Client: The target is the addiction module antidote protein: MNKFKELLQEKGYTAYRLNKEHGIPTNTVNDLCNGKTAFSKIRVETALKLSQSLGMTIEEIYLYLYE

The starting nanobody, numbered sequentially, is: QVQLVESGGGLVQAGGSLRLSCAASGRTFRHYSVGWFRQAPGKEREIVGAIHPRDGSTYYADSVRGRVTISRDYAQNTVYLQMNSLKPEDTAVYYCAAFLGGLYSALLDESQYTYWGQGTQVTVSS

The predicted pose of the binder on its target:
């Protein structure tokens, strides 16, 4: 399973919930979950929204995904 | 899923020491904040202390400051609570709890903790 998808499942999020509650485009989340887009390549603005949504700093998310 | 199992509780004389362990399975503590909580009979559960996942910063409740130390062992995926100079007032069920991530403002907020152990009894006799 993709680590980004695991992270979302751990936090109880779906692409739908992230869009509805935090305004993150569904296609952006889906591309992260299926590996079409690397977290390291997304816009900082999107990473900040993810950080707020997941309750983790951008650094914590990065280390979770890439260490 | 993270599963937490506390151990090391028991009966100890006032002034004594005890080390509690919290072993995790399913996932490594590497990315998790871990807190120790306790609940004495007839009282609300309260934080004892917590440890931040990345830099290892520790926070302790005033009631135990100077008497407890939280440490971790990544190789054994275990967090410890060392308690010294124990008092009868420290008698409680002690719980290990964890949540993914580590915003410092969340370490002391019990509602952030999503995984909980079953608890281990500590009894301090006078």
């Amino acid at each position: 399973m993709n680590k980004f998808k695991e992270l979302l499942q751990e936090k109880g999020y779906t692409a739908y919930r992230l869009n509805k509650e935090h305004g993150i485009p569904t296609n952006t989340v889906n591309d992260l979950c299926n590996g079409k887009t690397a977290f390291s390549k997304i816009r900082v603005e999107t990473a900040l929204k993810l950080s707020q949504s997941l309750g983790m700093t951008i650094e914590e998310i990065y280390l979770y995904l890439y260490e | 899923q993270v599963q937490l199992v506390e151990s090391g509780g028991g009966l100890v004389q006032a002034g004594g020491s005890l080390r509690l362990s919290c072993a995790a399975s399913g996932r490594t503590f590497r990315h998790y904040s871990v807190g120790w909580f306790r609940q004495a009979p007839g009282k609300e559960r309260e934080i004892v202390g917590a440890i931040h996942p990345r830099d290892g910063s520790t926070y302790y409740a005033d009631s135990v400051r100077g008497r407890v130390t939280i440490s971790r062992d990544y190789a054994q995926n275990t967090v410890y609570l060392q308690m010294n100079s124990l008092k009868p007032e420290d008698t409680a069920v002690y719980y290990c709890a964890a949540f993914l991530g580590g915003l410092y403002s969340a370490l002391l907020d019990e509602s952030q903790y999503t995984y909980w152990g079953q608890g281990t009894q500590v009894t301090v006799s006078s």

Consultant: None of these binders has been made or tested, so every structure and binding effect is a prediction.

Client: Does L100F, in the binder's CDR3, favour binding or disfavour it?

Consultant: It is predicted to disfavour it. Neither the leucine nor the larger, aromatic phenylalanine gives a reliable placement on the target, so contacts cannot explain the loss. The starting design remains the template, the best design so far.

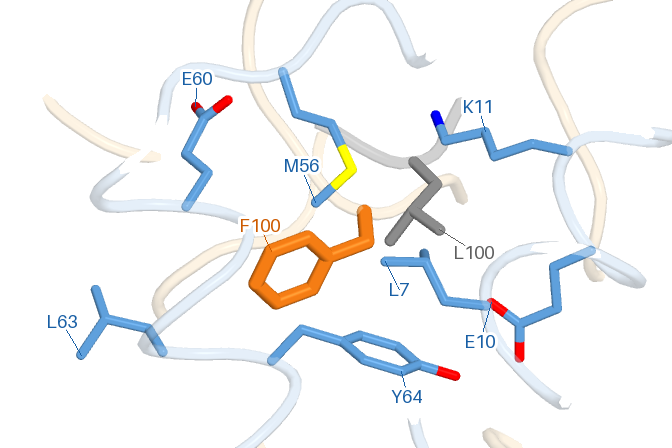
L100F near target residues E10, M56 and Y64, with the old side chain gray, the new one orange and the target's residues blue. In every panel, a dashed line is a polar contact in that particular model; the text goes by what most predictions agree on, which may be fewer bonds.

Client: What does Y32F+L103F+Y115S do to binding?

Consultant: Decline, as modelled. CDR1 loses a hydroxyl at 32, while CDR3 gains a ring at 103 and loses one at 115. The binding position stays uncertain, and no single substitution can be blamed.

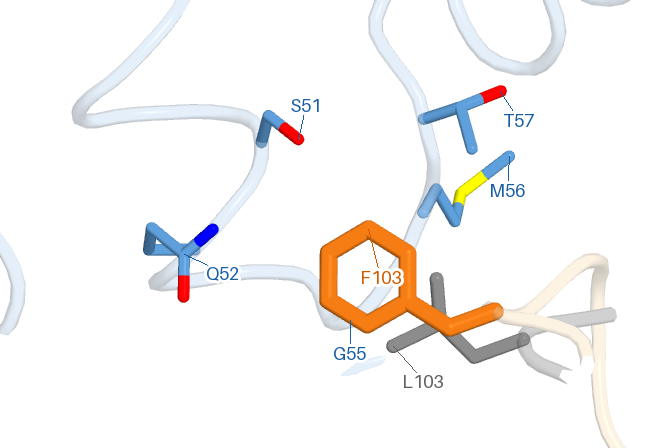
L103F with target residues G55, M56 and T57.

Client: Is R30Y+L100F neutral as far as binding goes?

Consultant: No, it is predicted to be detrimental. It replaces a positive charge in CDR1 with an aromatic ring and repeats the phenylalanine at 100, again without a trustworthy complex to interpret.

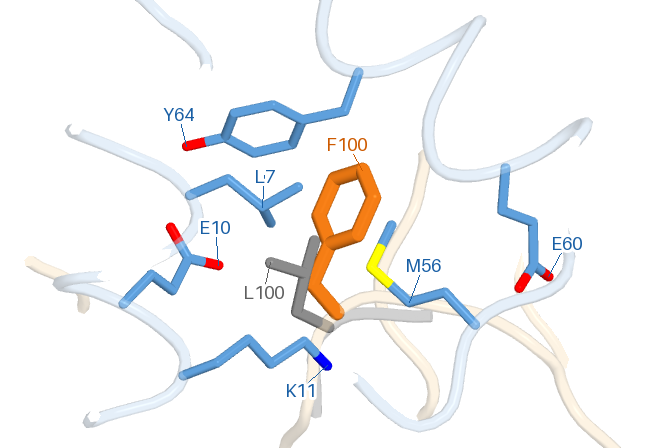
L100F with target residues L7, E10, M56 and Y64.

Client: Consider R30H. Does it raise, lower or preserve binding?

Consultant: It roughly preserves predicted binding. Histidine is shorter than arginine and mostly uncharged, but neither version settles convincingly on the target. The template is unchanged.

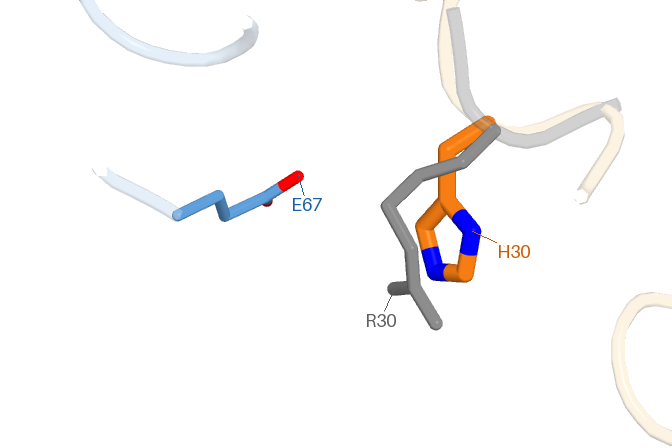
R30H with target residue E67.

Client: Does R54K+L100F+G101T hold onto the target as well as the template?

Consultant: No, it is expected to hold on less well. CDR2 keeps its positive charge and CDR3 gains bulk, with the placement still unresolved. Every variant containing L100F has fared worse, though the other substitutions may contribute here.

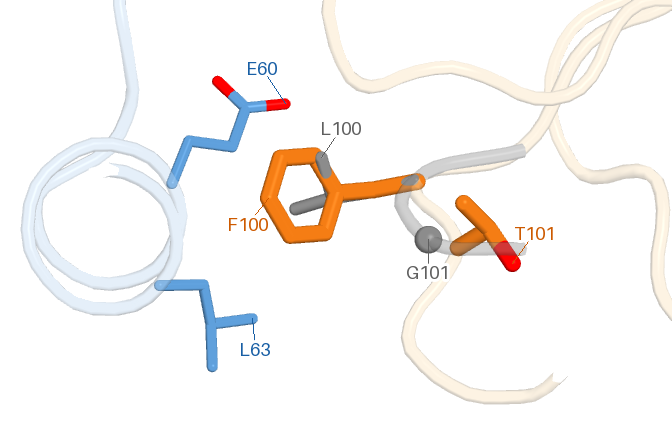
L100F+G101T near target residues E60 and L63, with the old binder laid onto the new pose.

Client: Is R27K+F99V predicted to be the better binder?

Consultant: Yes, predicted better, and it becomes the template. A credible complex now emerges, in which K27 in CDR1 forms a salt bridge with the target's E10, and V99 in CDR3 just grazes the target's K11. The charge pairing may help, or the smaller valine may let CDR3 sit differently, but the effects cannot be separated.

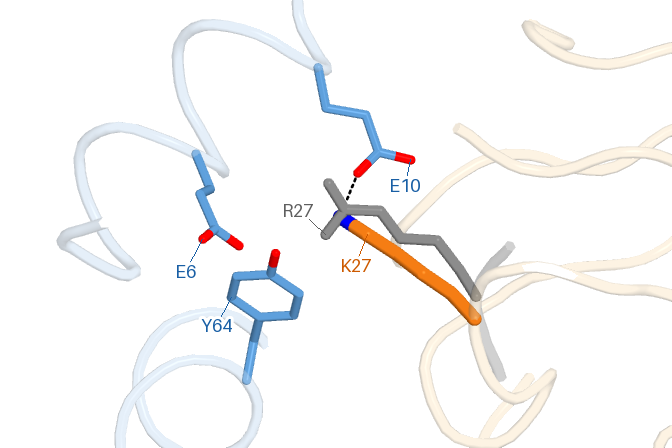
R27K with target residues E6, E10 and Y64.

Client: Does P53I favour binding or disfavour it?

Consultant: It favours it in the predictions and is carried forward. The proline in CDR2 only brushes the target's E60, and isoleucine makes no lasting contact. Its neighbours gain, however: H52 hydrogen-bonds to the target's E60, and R54 forms a salt bridge with the target's E67. Removing proline's backbone constraint plausibly lets the loop present both side chains better.

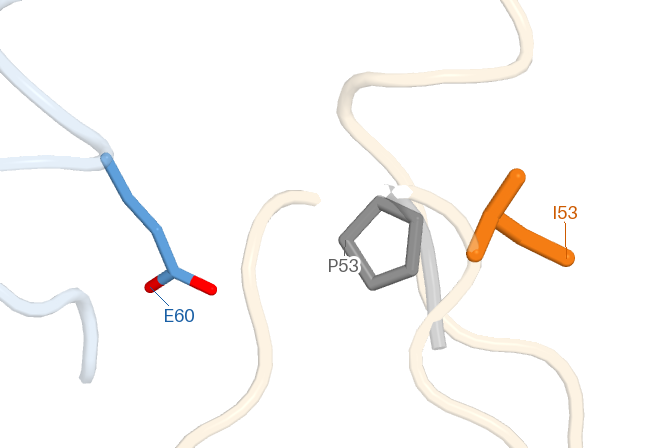
P53I with target residue E60.

Client: How would you sum up the binding effect of K27R+H52R?

Consultant: A predicted decline. In this template K27 no longer engages the target, and neither does arginine there. H52 rests against the target's E60 and hydrogen-bonds to it, whereas R52 forms a salt bridge with it. That looks chemically attractive, so the contacts do not readily explain the result.

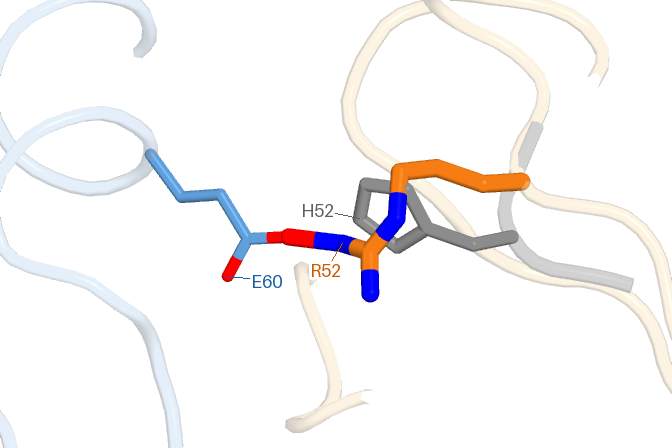
H52R with target residue E60.

Client: Is G101Y a neutral change?

Consultant: No, it is computed to be detrimental. This CDR3 glycine lightly touches the target's G55, M56 and E60. Tyrosine presses against M56 and E60, and the binder's H31 gains contact with the target's L63. Despite the added contact, the loop may need glycine's small size or backbone freedom.

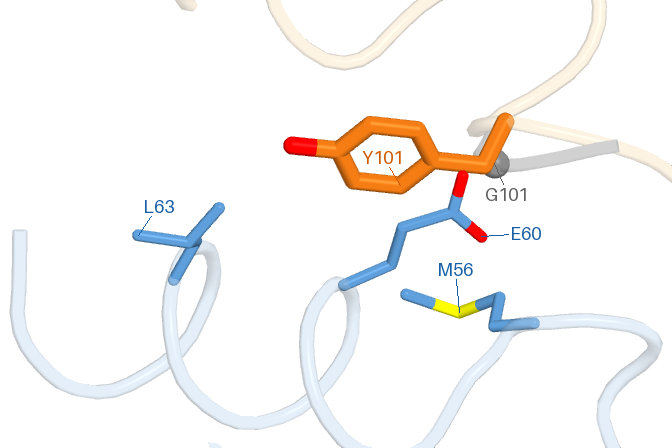
G101Y with target residues M56, E60 and L63.

Client: Consider R30K+H31I+Y115H. Is binding raised, lowered or preserved?

Consultant: Sharply lowered in the model, which can no longer place the binder reliably. In the template, R30 forms a salt bridge with the target's E67, H31 lies against its Y64, and Y115 hydrogen-bonds to its E10. Lysine keeps the charge at 30, so the other substitutions are likelier suspects, but none is isolated.

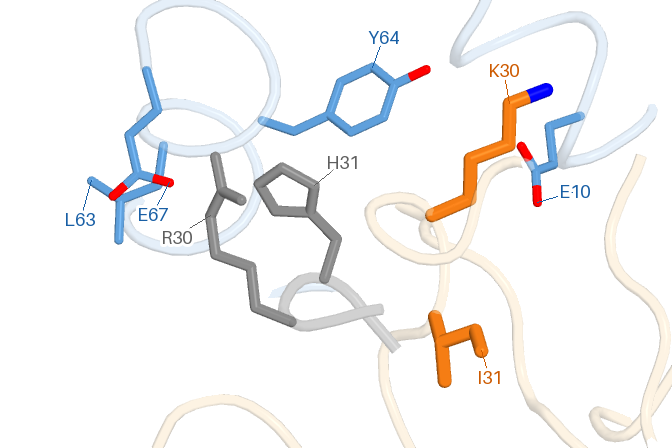
R30K+H31I near target residues L63, Y64 and E67, with the variant laid onto the earlier design's pose.

Client: Does T28G+Y115R hold on as well as the template?

Consultant: Yes, and even better by prediction, so it is the new template. Position 28 in CDR1 stays clear of the target either way. At 115 in CDR3, a hydrogen bond to the target's E10 becomes a salt bridge, and the binder's T114 now nestles against E10 and hydrogen-bonds to it. The binder's L100 loses contact with the target's L7. Better pairing with the glutamate is a plausible cause, though glycine may also help the loop.

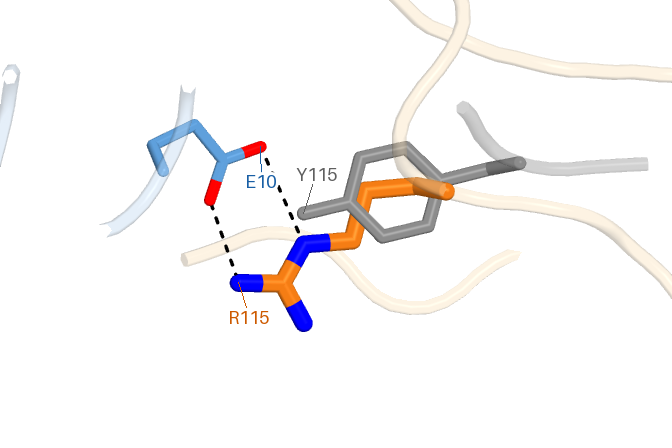
Y115R with target residue E10.

Client: Is H52F+G101I predicted to bind better?

Consultant: No, predicted far worse, with no dependable placement. Phenylalanine cannot make H52's hydrogen bond to the target's E60, and branched isoleucine replaces a glycine that skims the target's M56 and E60. Crowding at 101 would fit the earlier tyrosine result, but either substitution could be responsible.

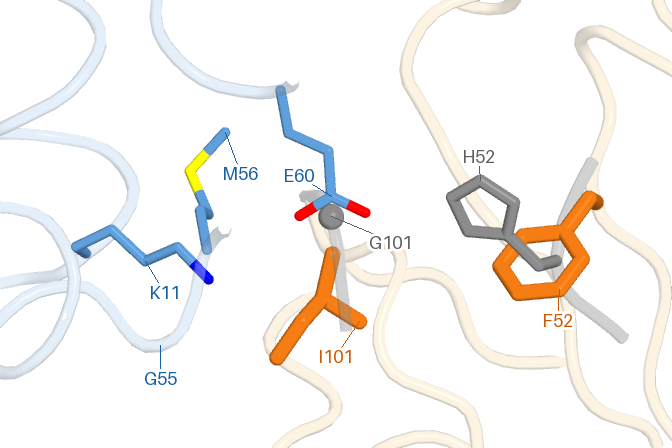
H52F+G101I with target residues G55, M56 and E60.

Client: Does G101Y+G102S+R115P favour binding or disfavour it?

Consultant: It strongly disfavours predicted binding, and the complex becomes uncertain. Both glycines lie close to the target's E60, with 101 also near its M56 and 102 near its G55, so side chains may crowd that surface. Proline also removes the salt bridge to the target's E10 and restricts the backbone. These costs cannot be disentangled.

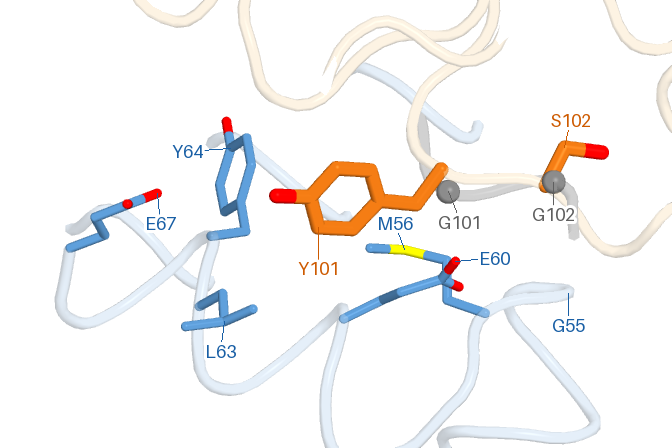
G101Y+G102S with target residues G55, M56 and E60.

Client: A verdict on what L100M+Y104F does to binding?

Consultant: Decline, according to the prediction. L100 sits against the target's E10, M56 and Y64, and its backbone hydrogen-bonds to the target's K11. Methionine keeps all of that and also reaches the target's L7, while 104, also in CDR3, has no stable contact with either ring. The contacts leave the loss unexplained, although flexible methionine may cost more to fix in place.

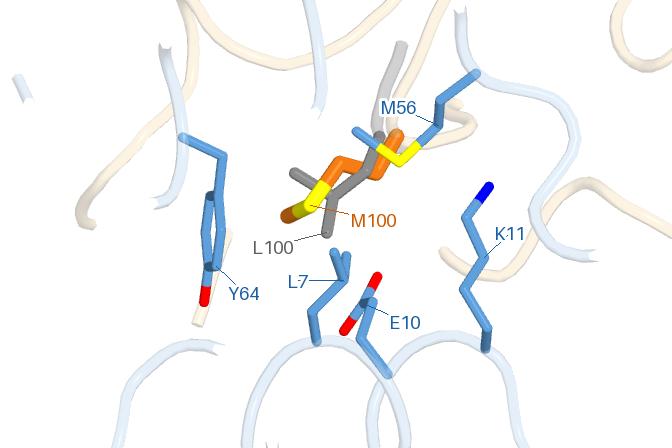
L100M with target residues L7, E10, K11, M56 and Y64.

Client: Is R30H+Y104L+Q112S neutral for binding?

Consultant: No, it is predicted to be beneficial and becomes the template. Position 30 trades its salt bridge with the target's E67 for a hydrogen bond. CDR3 positions 104 and 112 stay off the target, but the binder's A106 now meets the target's G55. The smaller side chains may let CDR3 settle closer, though no substitution can take sole credit.

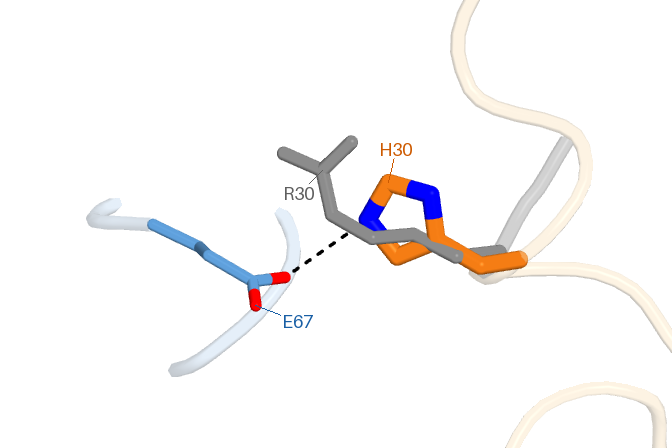
R30H with target residue E67.

Client: Consider Y32R+R115Y. Does it raise, lower or preserve binding?

Consultant: It lowers modelled binding. The salt bridge to the target's E10 moves from 115 to 32, replacing Y32's hydrogen bond, and Y115 merely leans on that glutamate. The binder's T114 shifts its hydrogen bond from E10's side chain to its backbone. The same residue types surround E10, so their arrangement appears to matter.

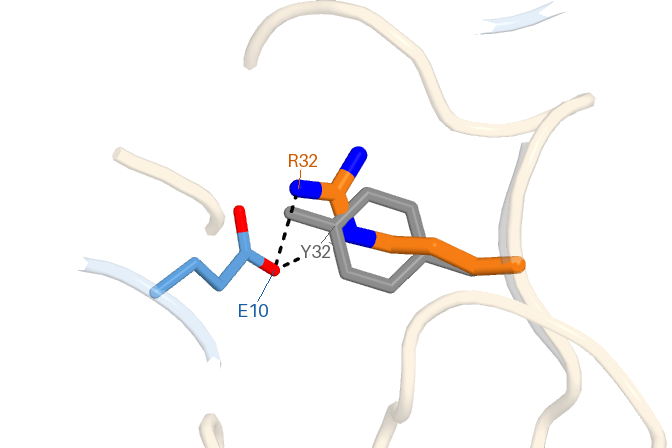
Y32R with target residue E10.

Client: Does K27R alone hold onto the target as well as the template?

Consultant: Yes, about as well in the prediction. Both residues are positive and neither keeps a contact with the target, which fits the lack of effect. The template retains lysine.

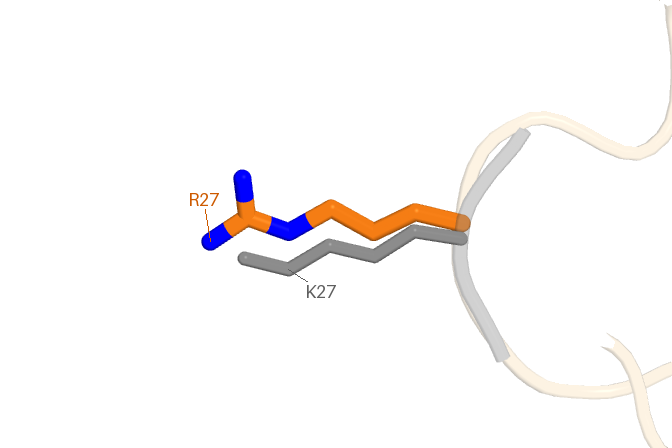
K27R, with no target residue close enough to be drawn.

Client: Is H52R alone predicted to be the better binder?

Consultant: Yes, predicted better, and it is carried forward. Histidine's hydrogen bond to the target's E60 disappears and arginine finds no persistent partner, so direct contacts do not explain the gain. Longer-range attraction to this acidic surface is one possibility. Since K27R+H52R fared worse on an earlier template, even with a salt bridge to E60, any benefit seems to depend on the surrounding sequence.

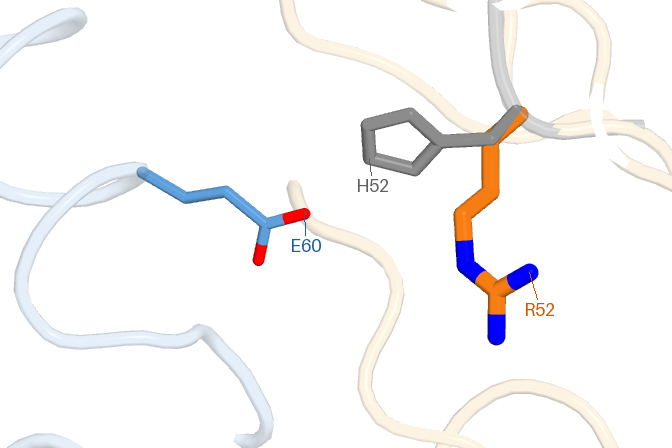
H52R with target residue E60.

Client: Does H30K favour binding or disfavour it?

Consultant: Neither, the predictions suggest. Histidine's hydrogen bond to the target's E67 becomes a salt bridge, perhaps worth little more because water competes for charges at the target's chain end. The template keeps histidine.

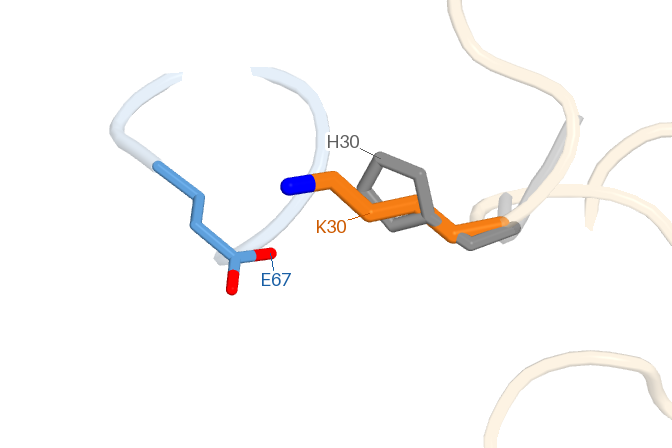
H30K with target residue E67.

Client: Which design is best overall?

Consultant: The one carrying R27K+T28G+R30H+H52R+P53I+F99V+Y104L+Q112S+Y115R. It is predicted to bind far better than the starting design, with a confidently modelled interface.

Its sequence is: QVQLVESGGGLVQAGGSLRLSCAASGKGFHHYSVGWFRQAPGKEREIVGAIRIRDGSTYYADSVRGRVTISRDYAQNTVYLQMNSLKPEDTAVYYCAAVLGGLLSALLDESSYTRWGQGTQVTVSS

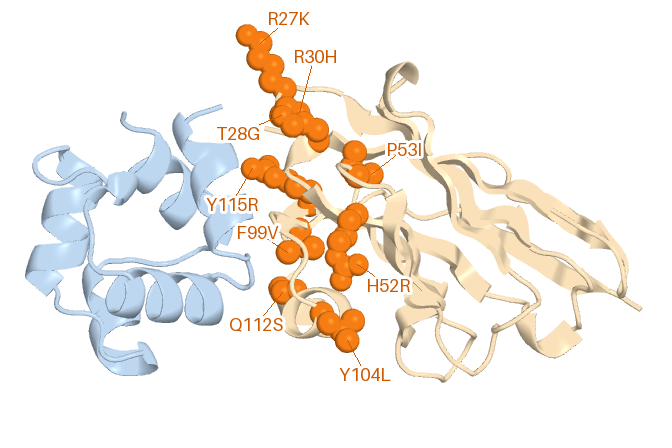
The whole final complex, with the target pale blue, the binder pale orange and the side chains that differ from the start as orange spheres.

Client: What does this target want from a binder?

Consultant: The predictions favour polar partners for its glutamates, arranged around a closely fitting CDR3. The target's E10 takes hydrogen bonds from the binder's Y32 and T114 and a salt bridge from R115. The target's E67 pairs with the binder's R54 and a hydrogen-bond donor at 30, where histidine and lysine serve about equally.

Between these, the predictions favour leucine at binder position 100, against the target's E10, M56 and Y64, with H31 also on Y64 and R54 resting on the target's L63. Glycines at binder positions 101 and 102 appear to allow a close approach, and the backbone of 102 hydrogen-bonds to the target's E60. The binder's L103 covers the target's G55, M56 and T57 and makes a backbone-to-backbone hydrogen bond with G55, which the binder's small A106 also touches. In CDR2, isoleucine is favoured over proline at 53, and arginine at 52 in the final sequence, though neither holds a direct contact.

The predictions argue against bulk at 101, phenylalanine at 100, and swapping the tyrosine and arginine around the target's E10. They also caution against choosing a substitution simply because it adds a contact or salt bridge, since several such variants fare no better or worse than their template.